# Nanobody variants against a bacterial toxin

Target, a bacterial toxin: MIFDWNNEKNMMLKRNRNISFEQIIVAIEQDGLLDILENPNKEKYANQLLLLVKIDRYVYVVPCVLENNICFLKTIFPSRKYTAKYLDWEGEENE

Starting nanobody, numbered sequentially: AVQLQASGGGFVQPGGSLRLSCAASGFTFLLYTIGWFRQAPGKEREFVSAIRLFTGRTYYADSVKGRFTISRDNSKNTVYLQMNSLRAEDTATYYCARLRLGDIPGLEDPEGYDVWGQGTQVTVSS

Computed backbone of the complex, before any changes:
């Protein structure tokens, strides 16, 4: 699997959200890829996937397009919904 | 329809080799893990090997490490299990199964897998 992205978008993510595509790659290599979902708008985004990636205590959603063994990462945003669903905040964070 | 079809079993002498195939259809191949399990008569299903198709990461039970190799051909939606240095204790019915990446329990628990192929028999005897 080869990962790619728009460099200008990555710079914006670093400035505005304190997150980068490089961090996503590292998290995936460290078993942080929790799930892969198909985009619900299949008519417009038939080959678009949503990567659910754990970084620290949060789950990030990374829309991407998969073509010819290249996974092109579109953006990164945190998700409270998926963080609650995949990381069991209530049971493991009381200590 | 979602299907997995395991094939490639047979009879072989100790020390021999076989290659099993698991052909997948009816789903987006790269979103899943494909696992191989085996079951001898009177025993529970036992984890053998798995591959996470998105990353290509492979996993092996301790009993088969160094002897078995799991691989994939994404163009054919097929997973392979190359079994070398076969022993009598490898005799079993072998099954391939599909695990969605986000499902619990983990890779080695057969209860986490939602679709199972029909078994293929591997018999290792002198």

All structures and changes in binding described here were computational predictions, and none was checked by measurement.

## L31Y + L101H

The binder's Leu31, in CDR1, lay against the target's Ile36, Glu38 and Leu49, while Leu101, in CDR3, covered target residues Leu33 through Ile36. The variant scored level with the start, which remained the incumbent. In a shifted pose, Tyr31 met the toxin's Leu49 and Leu66, and His101 its Ile36 and Glu38, apparently an even trade.

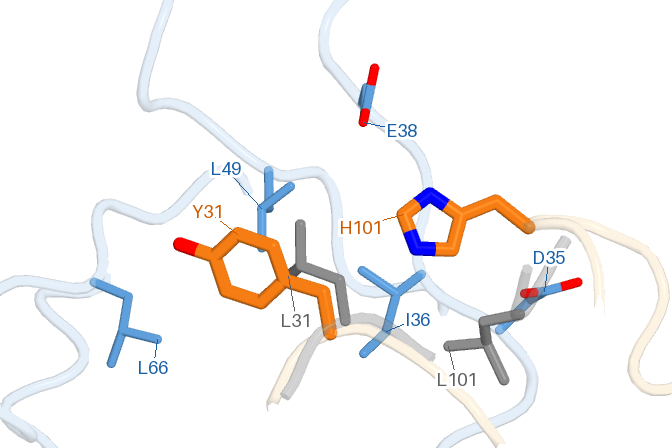
L31Y + L101H, with old side chains in gray, new ones in orange, and target Ile36, Glu38, Leu49 and Leu66 in blue. Throughout, dashed lines are the polar contacts of just the one model drawn; some don't hold up in repeat predictions, and the text doesn't count them.

## L30I + G102K

Leu30 in CDR1 grazed target Ile36 and Leu66, and Gly102 in CDR3 hydrogen-bonded through its backbone to target Asp35. The calculation disfavored the pair. No reliable pose emerged, but a long lysine may not fit where glycine sat.

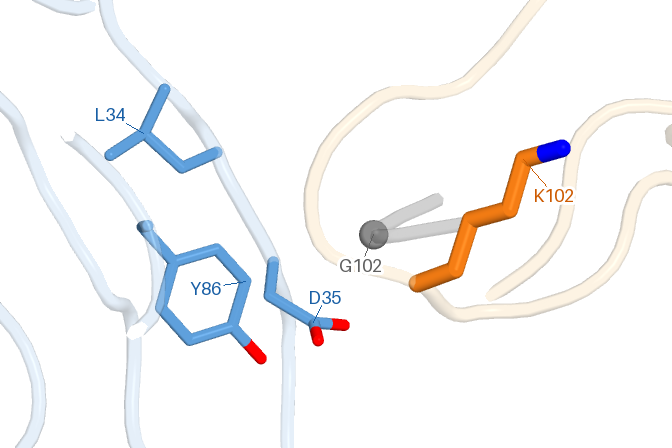
G102K beside target Leu34, Asp35 and Tyr86.

## R57T + R100Y

Arg57 in CDR2 rested on target Asp31, and Arg100 in CDR3 formed a salt bridge with target Asp35. This variant scored below the incumbent and could not be placed confidently. Removing positive charge beside an acidic surface was a plausible cause.

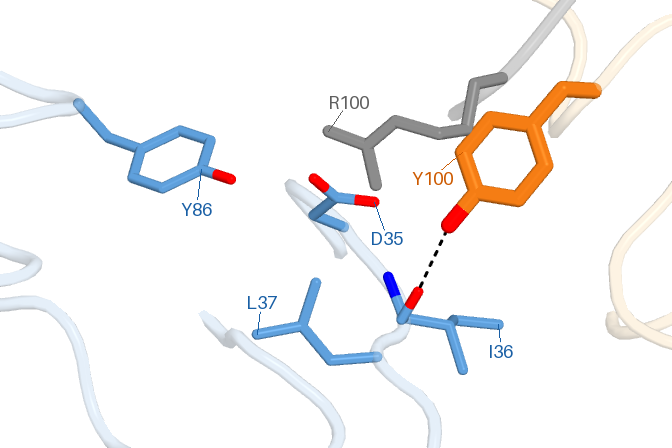
R100Y near target Asp35, Leu37 and Tyr86.

## R52Q + L101P

These mutations replaced CDR2's Arg52, salt-bridged to target Asp31, and Leu101, which lay along target Leu33 through Ile36. The modelled interface deteriorated, leaving the pose uncertain. Glutamine lacks the charge and proline constrains the backbone, so either could have been responsible.

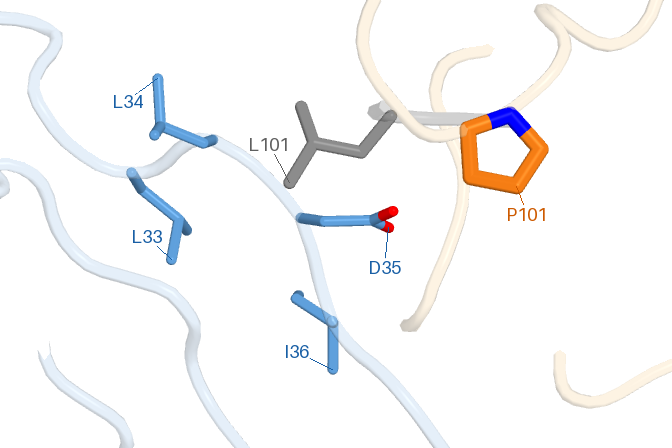
L101P alongside target Leu33 through Ile36.

## L30I + G102N

Leu30, at the fringe of target Ile36 and Leu66, again became isoleucine, while Gly102, bonded to target Asp35, became asparagine. The result fell below the incumbent, with no dependable pose. Even a modest side chain at 102 may have been too much.

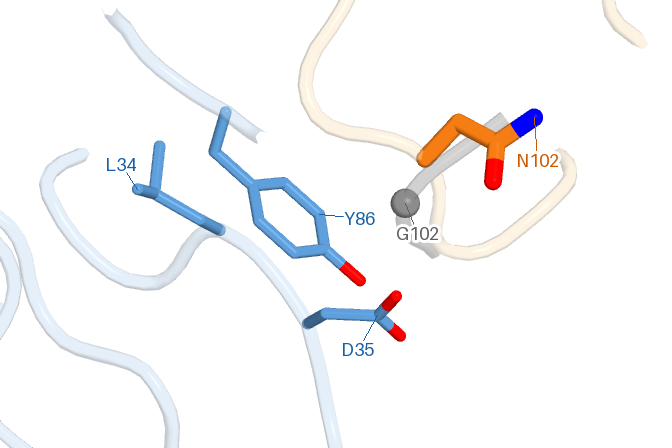
G102N with target Leu34, Asp35 and Tyr86.

## R57Y + G102Y

Tyrosines replaced Arg57, which touched target Asp31, and Gly102, the backbone partner of target Asp35. The variant was disfavored. Its placement was unresolved, so lost charge and crowding were only possible explanations.

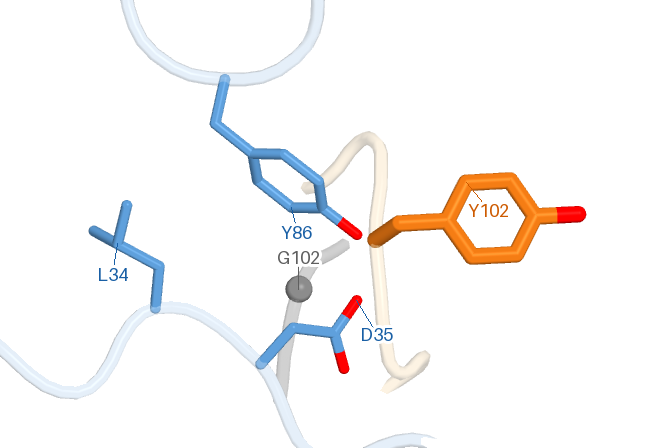
G102Y near target Leu34, Asp35 and Tyr86.

## T55V + G102F

Thr55 in CDR2, which brushed target Ile28 and Leu33, was mutated along with Gly102, bonded to target Asp35. The modelled interface deteriorated and no clear pose remained. Losses with different partner mutations now cast suspicion on replacing the glycine.

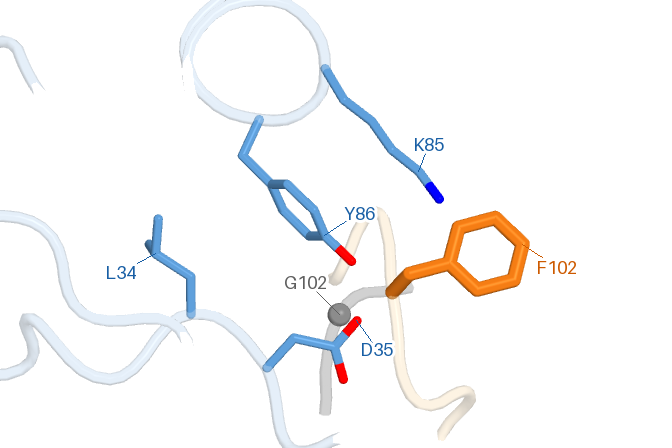
G102F among target Leu34, Asp35, Lys85 and Tyr86.

## L30I + L101N

Leu30 had only skimmed target Ile36 and Leu66, whereas Leu101 sat against target Leu33 through Ile36. The variant scored far above the start and became the incumbent.

Ile30 reached target Met1, and Asn101 hydrogen-bonded to the backbone of target Ile36. Elsewhere, Arg52 bonded to the backbone of target Leu34, Gly102 and Ile104 engaged target Lys85, and Leu31 left target Ile36. An amide can satisfy exposed backbone groups on a strand, which may have helped reseat the loops, although neither mutation was tested alone.

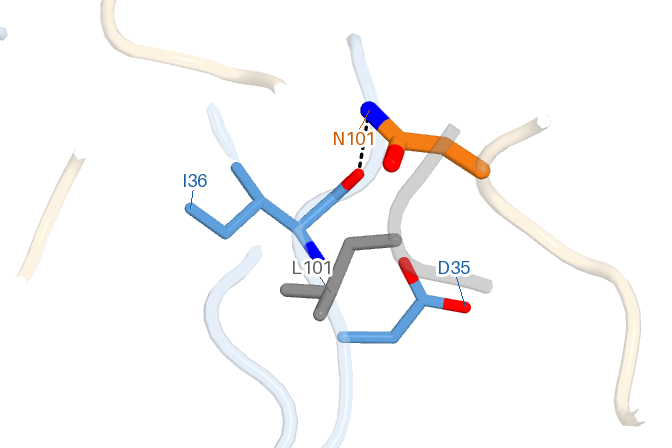
L101N beside target Asp35 and Ile36.

## I30L + G102K

Ile30 touched target Met1, and the Gly102 backbone bonded to target Asp35 and Lys85. The calculation strongly disfavored changing them. Leu30 moved to target Leu66, Lys102 scarcely reached target Leu34, and Arg52 switched its bond to target Leu33. Asn101 lost its bond to target Ile36 and Ile104 left target Lys85, suggesting that lysine had displaced CDR3.

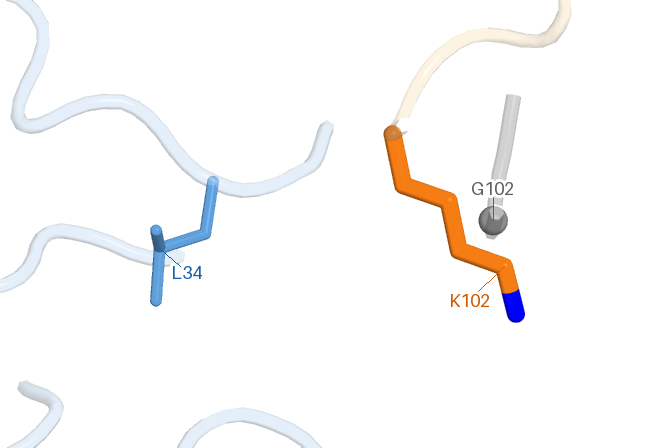
G102K next to target Leu34.

## F54L + D103R

Phe54 in CDR2 nestled among target Met1, Phe3, Leu33, Ile36 and Leu51, while Asp103 in CDR3 hardly met target Asp35 and Tyr86. The modelled interface deteriorated sharply. Leu54 kept only Met1 and Leu33 of that patch. The backbones of Arg103 and Ile104 bonded to target Asp35, and Tyr32 to target Glu38, but Arg52, Asn101 and Gly102 lost hydrogen bonds. The gains apparently could not offset these losses and the poorer hydrophobic coverage.

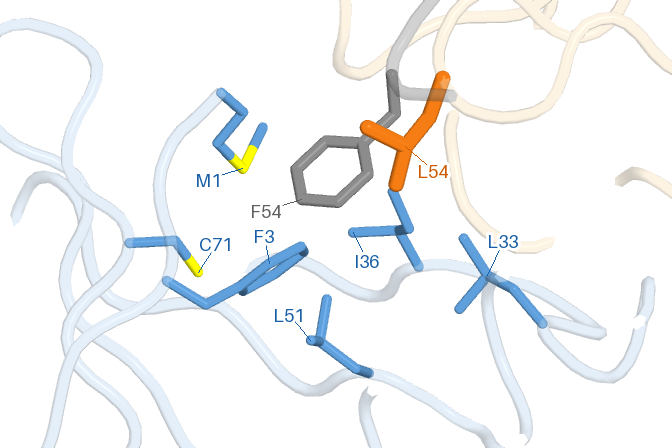
F54L amid target Met1, Phe3, Leu33, Ile36 and Leu51.

## R52Y + D103F

Aromatic residues replaced Arg52, which lay on target Leu33 and bonded to the backbone of target Leu34, and Asp103, loosely beside target Asp35 and Tyr86. The pair scored far below the incumbent. Tyr52 merely grazed target Asp31, Phe103 found no lasting partner, and CDR3 let go of target Lys85. A rigid ring probably could not reproduce arginine's flexible reach to the backbone.

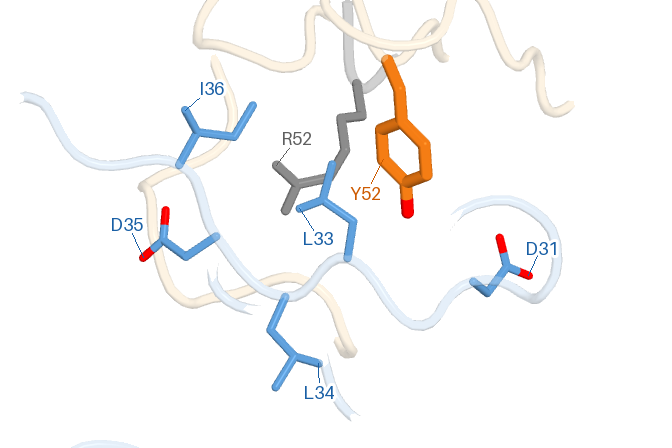
R52Y near target Asp31, Leu33 and Leu34.

## I30L + L31A

In CDR1, Ile30 contacted target Met1 and Leu31 contacted target Leu49. The modelled interface improved, and both mutations were carried forward. Leu30 settled on target Leu66, Ala31 still reached target Leu49, and Asn101 added packing against target Ile36. The smaller residue at 31 may have allowed a closer approach.

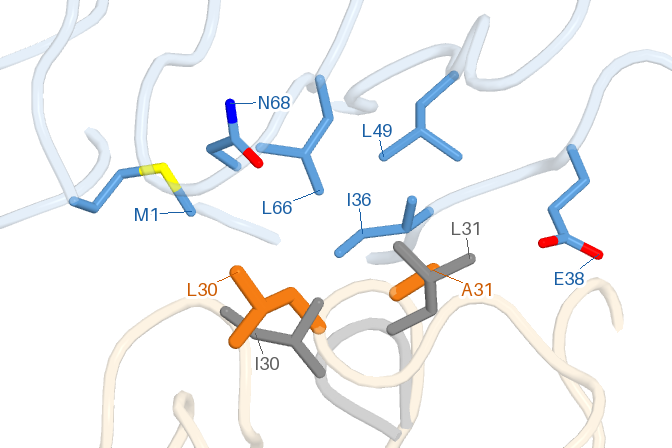
I30L + L31A with target Met1, Ile36, Leu49 and Leu66.

## F54L + I104Y

Phe54 occupied its hydrophobic patch, now including target Cys71, and Ile104 in CDR3 leaned on target Lys85. The calculation disfavored this variant. Leu54 retained only target Met1, Ile36 and Leu51, while Tyr104 moved to target Tyr86 and Arg52 picked up target Leu33. Leucine again seemed too small to replace the ring.

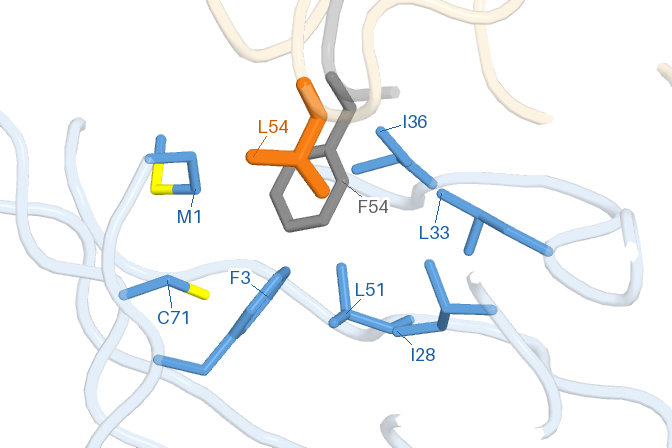
F54L among target Met1, Phe3, Ile36, Leu51 and Cys71.

## R57K + N101L

Arg57 formed a salt bridge with target Asp31, and Asn101 both touched target Ile36 and bonded to its backbone. This variant scored above the incumbent and replaced it.

Lys57 preserved the salt bridge, and Leu101 spread across target Ile36, Leu37 and Glu38, farther along the strand than at the start. Thr28 took over target Leu66 as Leu30 moved to target Asn69, and Arg52 bonded to the backbone of target Leu33. Ala31 and Gly102 released target Leu49 and Lys85, respectively. Broader packing may have repaid the lost hydrogen bonds, so the preferred residue at 101 probably depended on its surroundings.

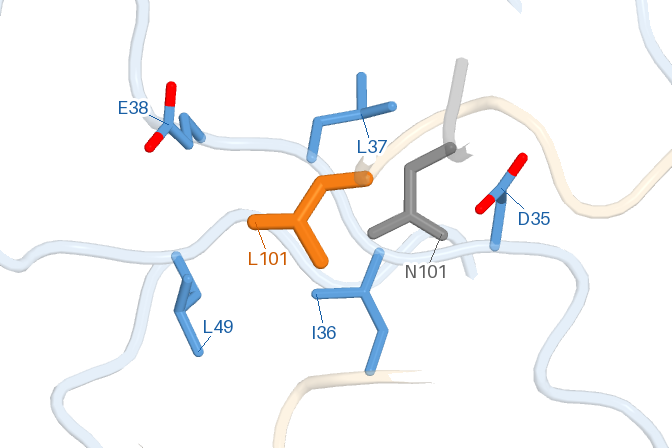
N101L along target Ile36, Leu37 and Glu38.

## R52L + L101W

Arg52 bonded to the backbone of target Leu33, and Leu101 covered target Ile36 through Glu38. With both replaced, the modelled interface deteriorated. Leu52 made no persistent contact, while Trp101 took over the Leu33 bond and lay on target Leu33, Asp35 and Ile36. Tryptophan seemingly compensated only in part for the missing arginine.

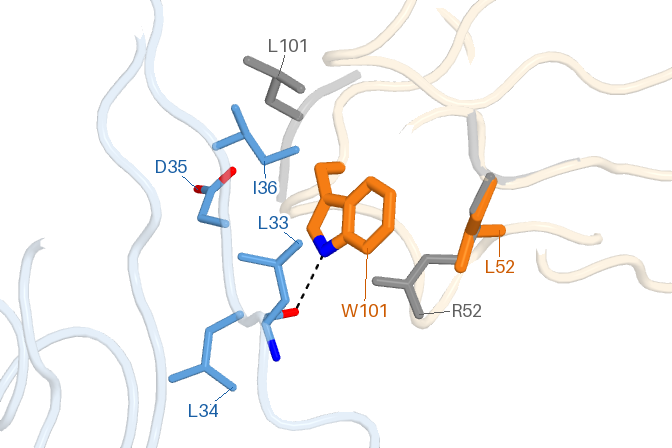
R52L + L101W beside target Leu33 through Ile36.

## F54V + D103K

Phe54's patch by now extended to target Leu66, whereas Asp103 only brushed target Asp35. The variant scored below the incumbent. Lys103 gained a backbone bond to target Asp35, but Val54 reached just target Met1 and Ile36, probably leaving the patch underfilled.

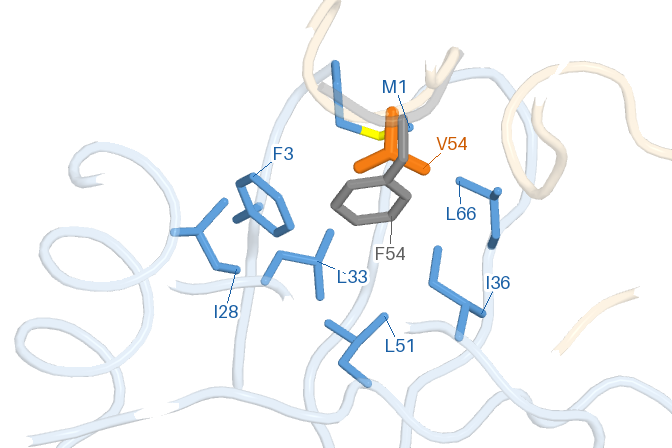
F54V amid target Met1, Phe3, Ile36, Leu51 and Leu66.

## R52Q + F54L

Both mutations fell in CDR2, where Arg52 held the backbone of target Leu33 and Phe54 filled the hydrophobic patch. The combination was disfavored. Gln52 touched Leu33 without the hydrogen bond, and Leu54 kept target Phe3, Ile36, Leu51 and Cys71. Thr55 gained target Ile28, apparently too little to make up for the smaller side chains.

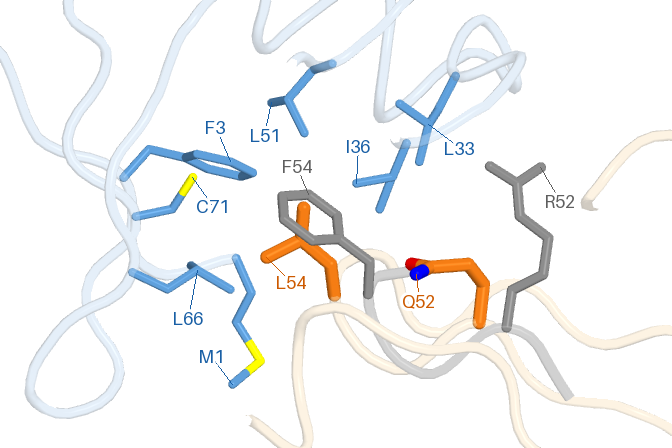
R52Q + F54L with target Phe3, Leu33, Ile36, Leu51 and Cys71.

## R52I + G102W

Arg52 bonded to the backbone of target Leu33, and Gly102's backbone bonded to target Asp35 and the main chain of target Ile36. The modelled interface deteriorated greatly. Ile52 lost steady contact, Trp102 lay on target Leu34, Asp35 and Tyr86 without glycine's bonds, and Leu101 left target Leu37. Bulk appeared a poor substitute for backbone pairing.

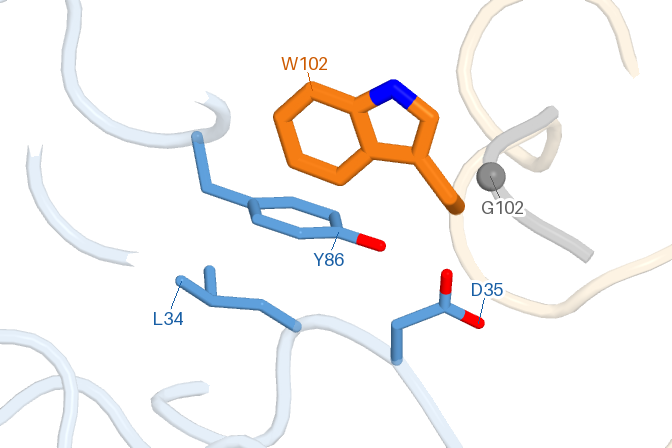
G102W against target Leu34, Asp35 and Tyr86.

## The resulting design: L31A + R57K

The best design came from the R57K + N101L variant: AVQLQASGGGFVQPGGSLRLSCAASGFTFLAYTIGWFRQAPGKEREFVSAIRLFTGKTYYADSVKGRFTISRDNSKNTVYLQMNSLRAEDTATYYCARLRLGDIPGLEDPEGYDVWGQGTQVTVSS

Positions 30 and 101 had both returned to leucine, so it differed from the start only by L31A + R57K. It scored far above the start, with a confidently predicted interface, although the separate contributions of those mutations were not resolved.

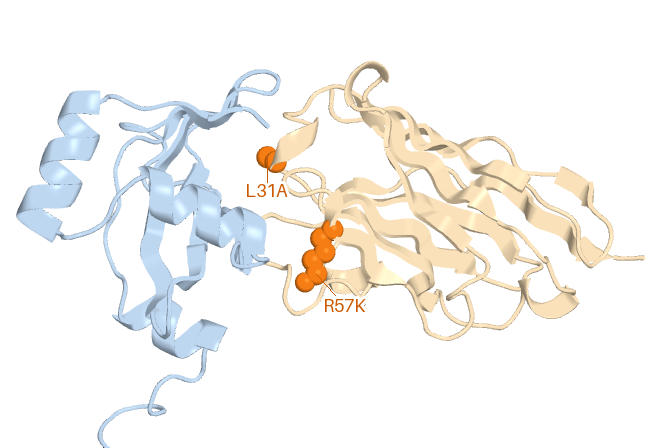
The final complex, with the target pale blue, the binder pale orange, and the L31A + R57K side chains as orange spheres.

## What the predictions favored

The calculations favored phenylalanine at binder position 54, filling the target patch of Met1, Phe3, Leu33, Ile36, Leu51, Leu66 and Cys71. Beside it, they favored Arg52 bonding to the target backbone and a positive residue at 57 facing target Asp31. In CDR3, Gly102 paired with target Asp35 and Ile36, supported by Leu101 along the strand, Ile104 on target Asp35 and Pro105 on target Tyr86. Asparagine also served at 101 in an earlier setting. CDR1 did best with a small residue at 31, Thr28 on target Leu66, and Leu30 on target Met1 and Asn69.

Every variant that added a side chain at 102, shrank Phe54, replaced Arg52 or removed the charge at 57 was disfavored. Those mutations always came paired with another, so the case for avoiding them rested on the recurring pattern.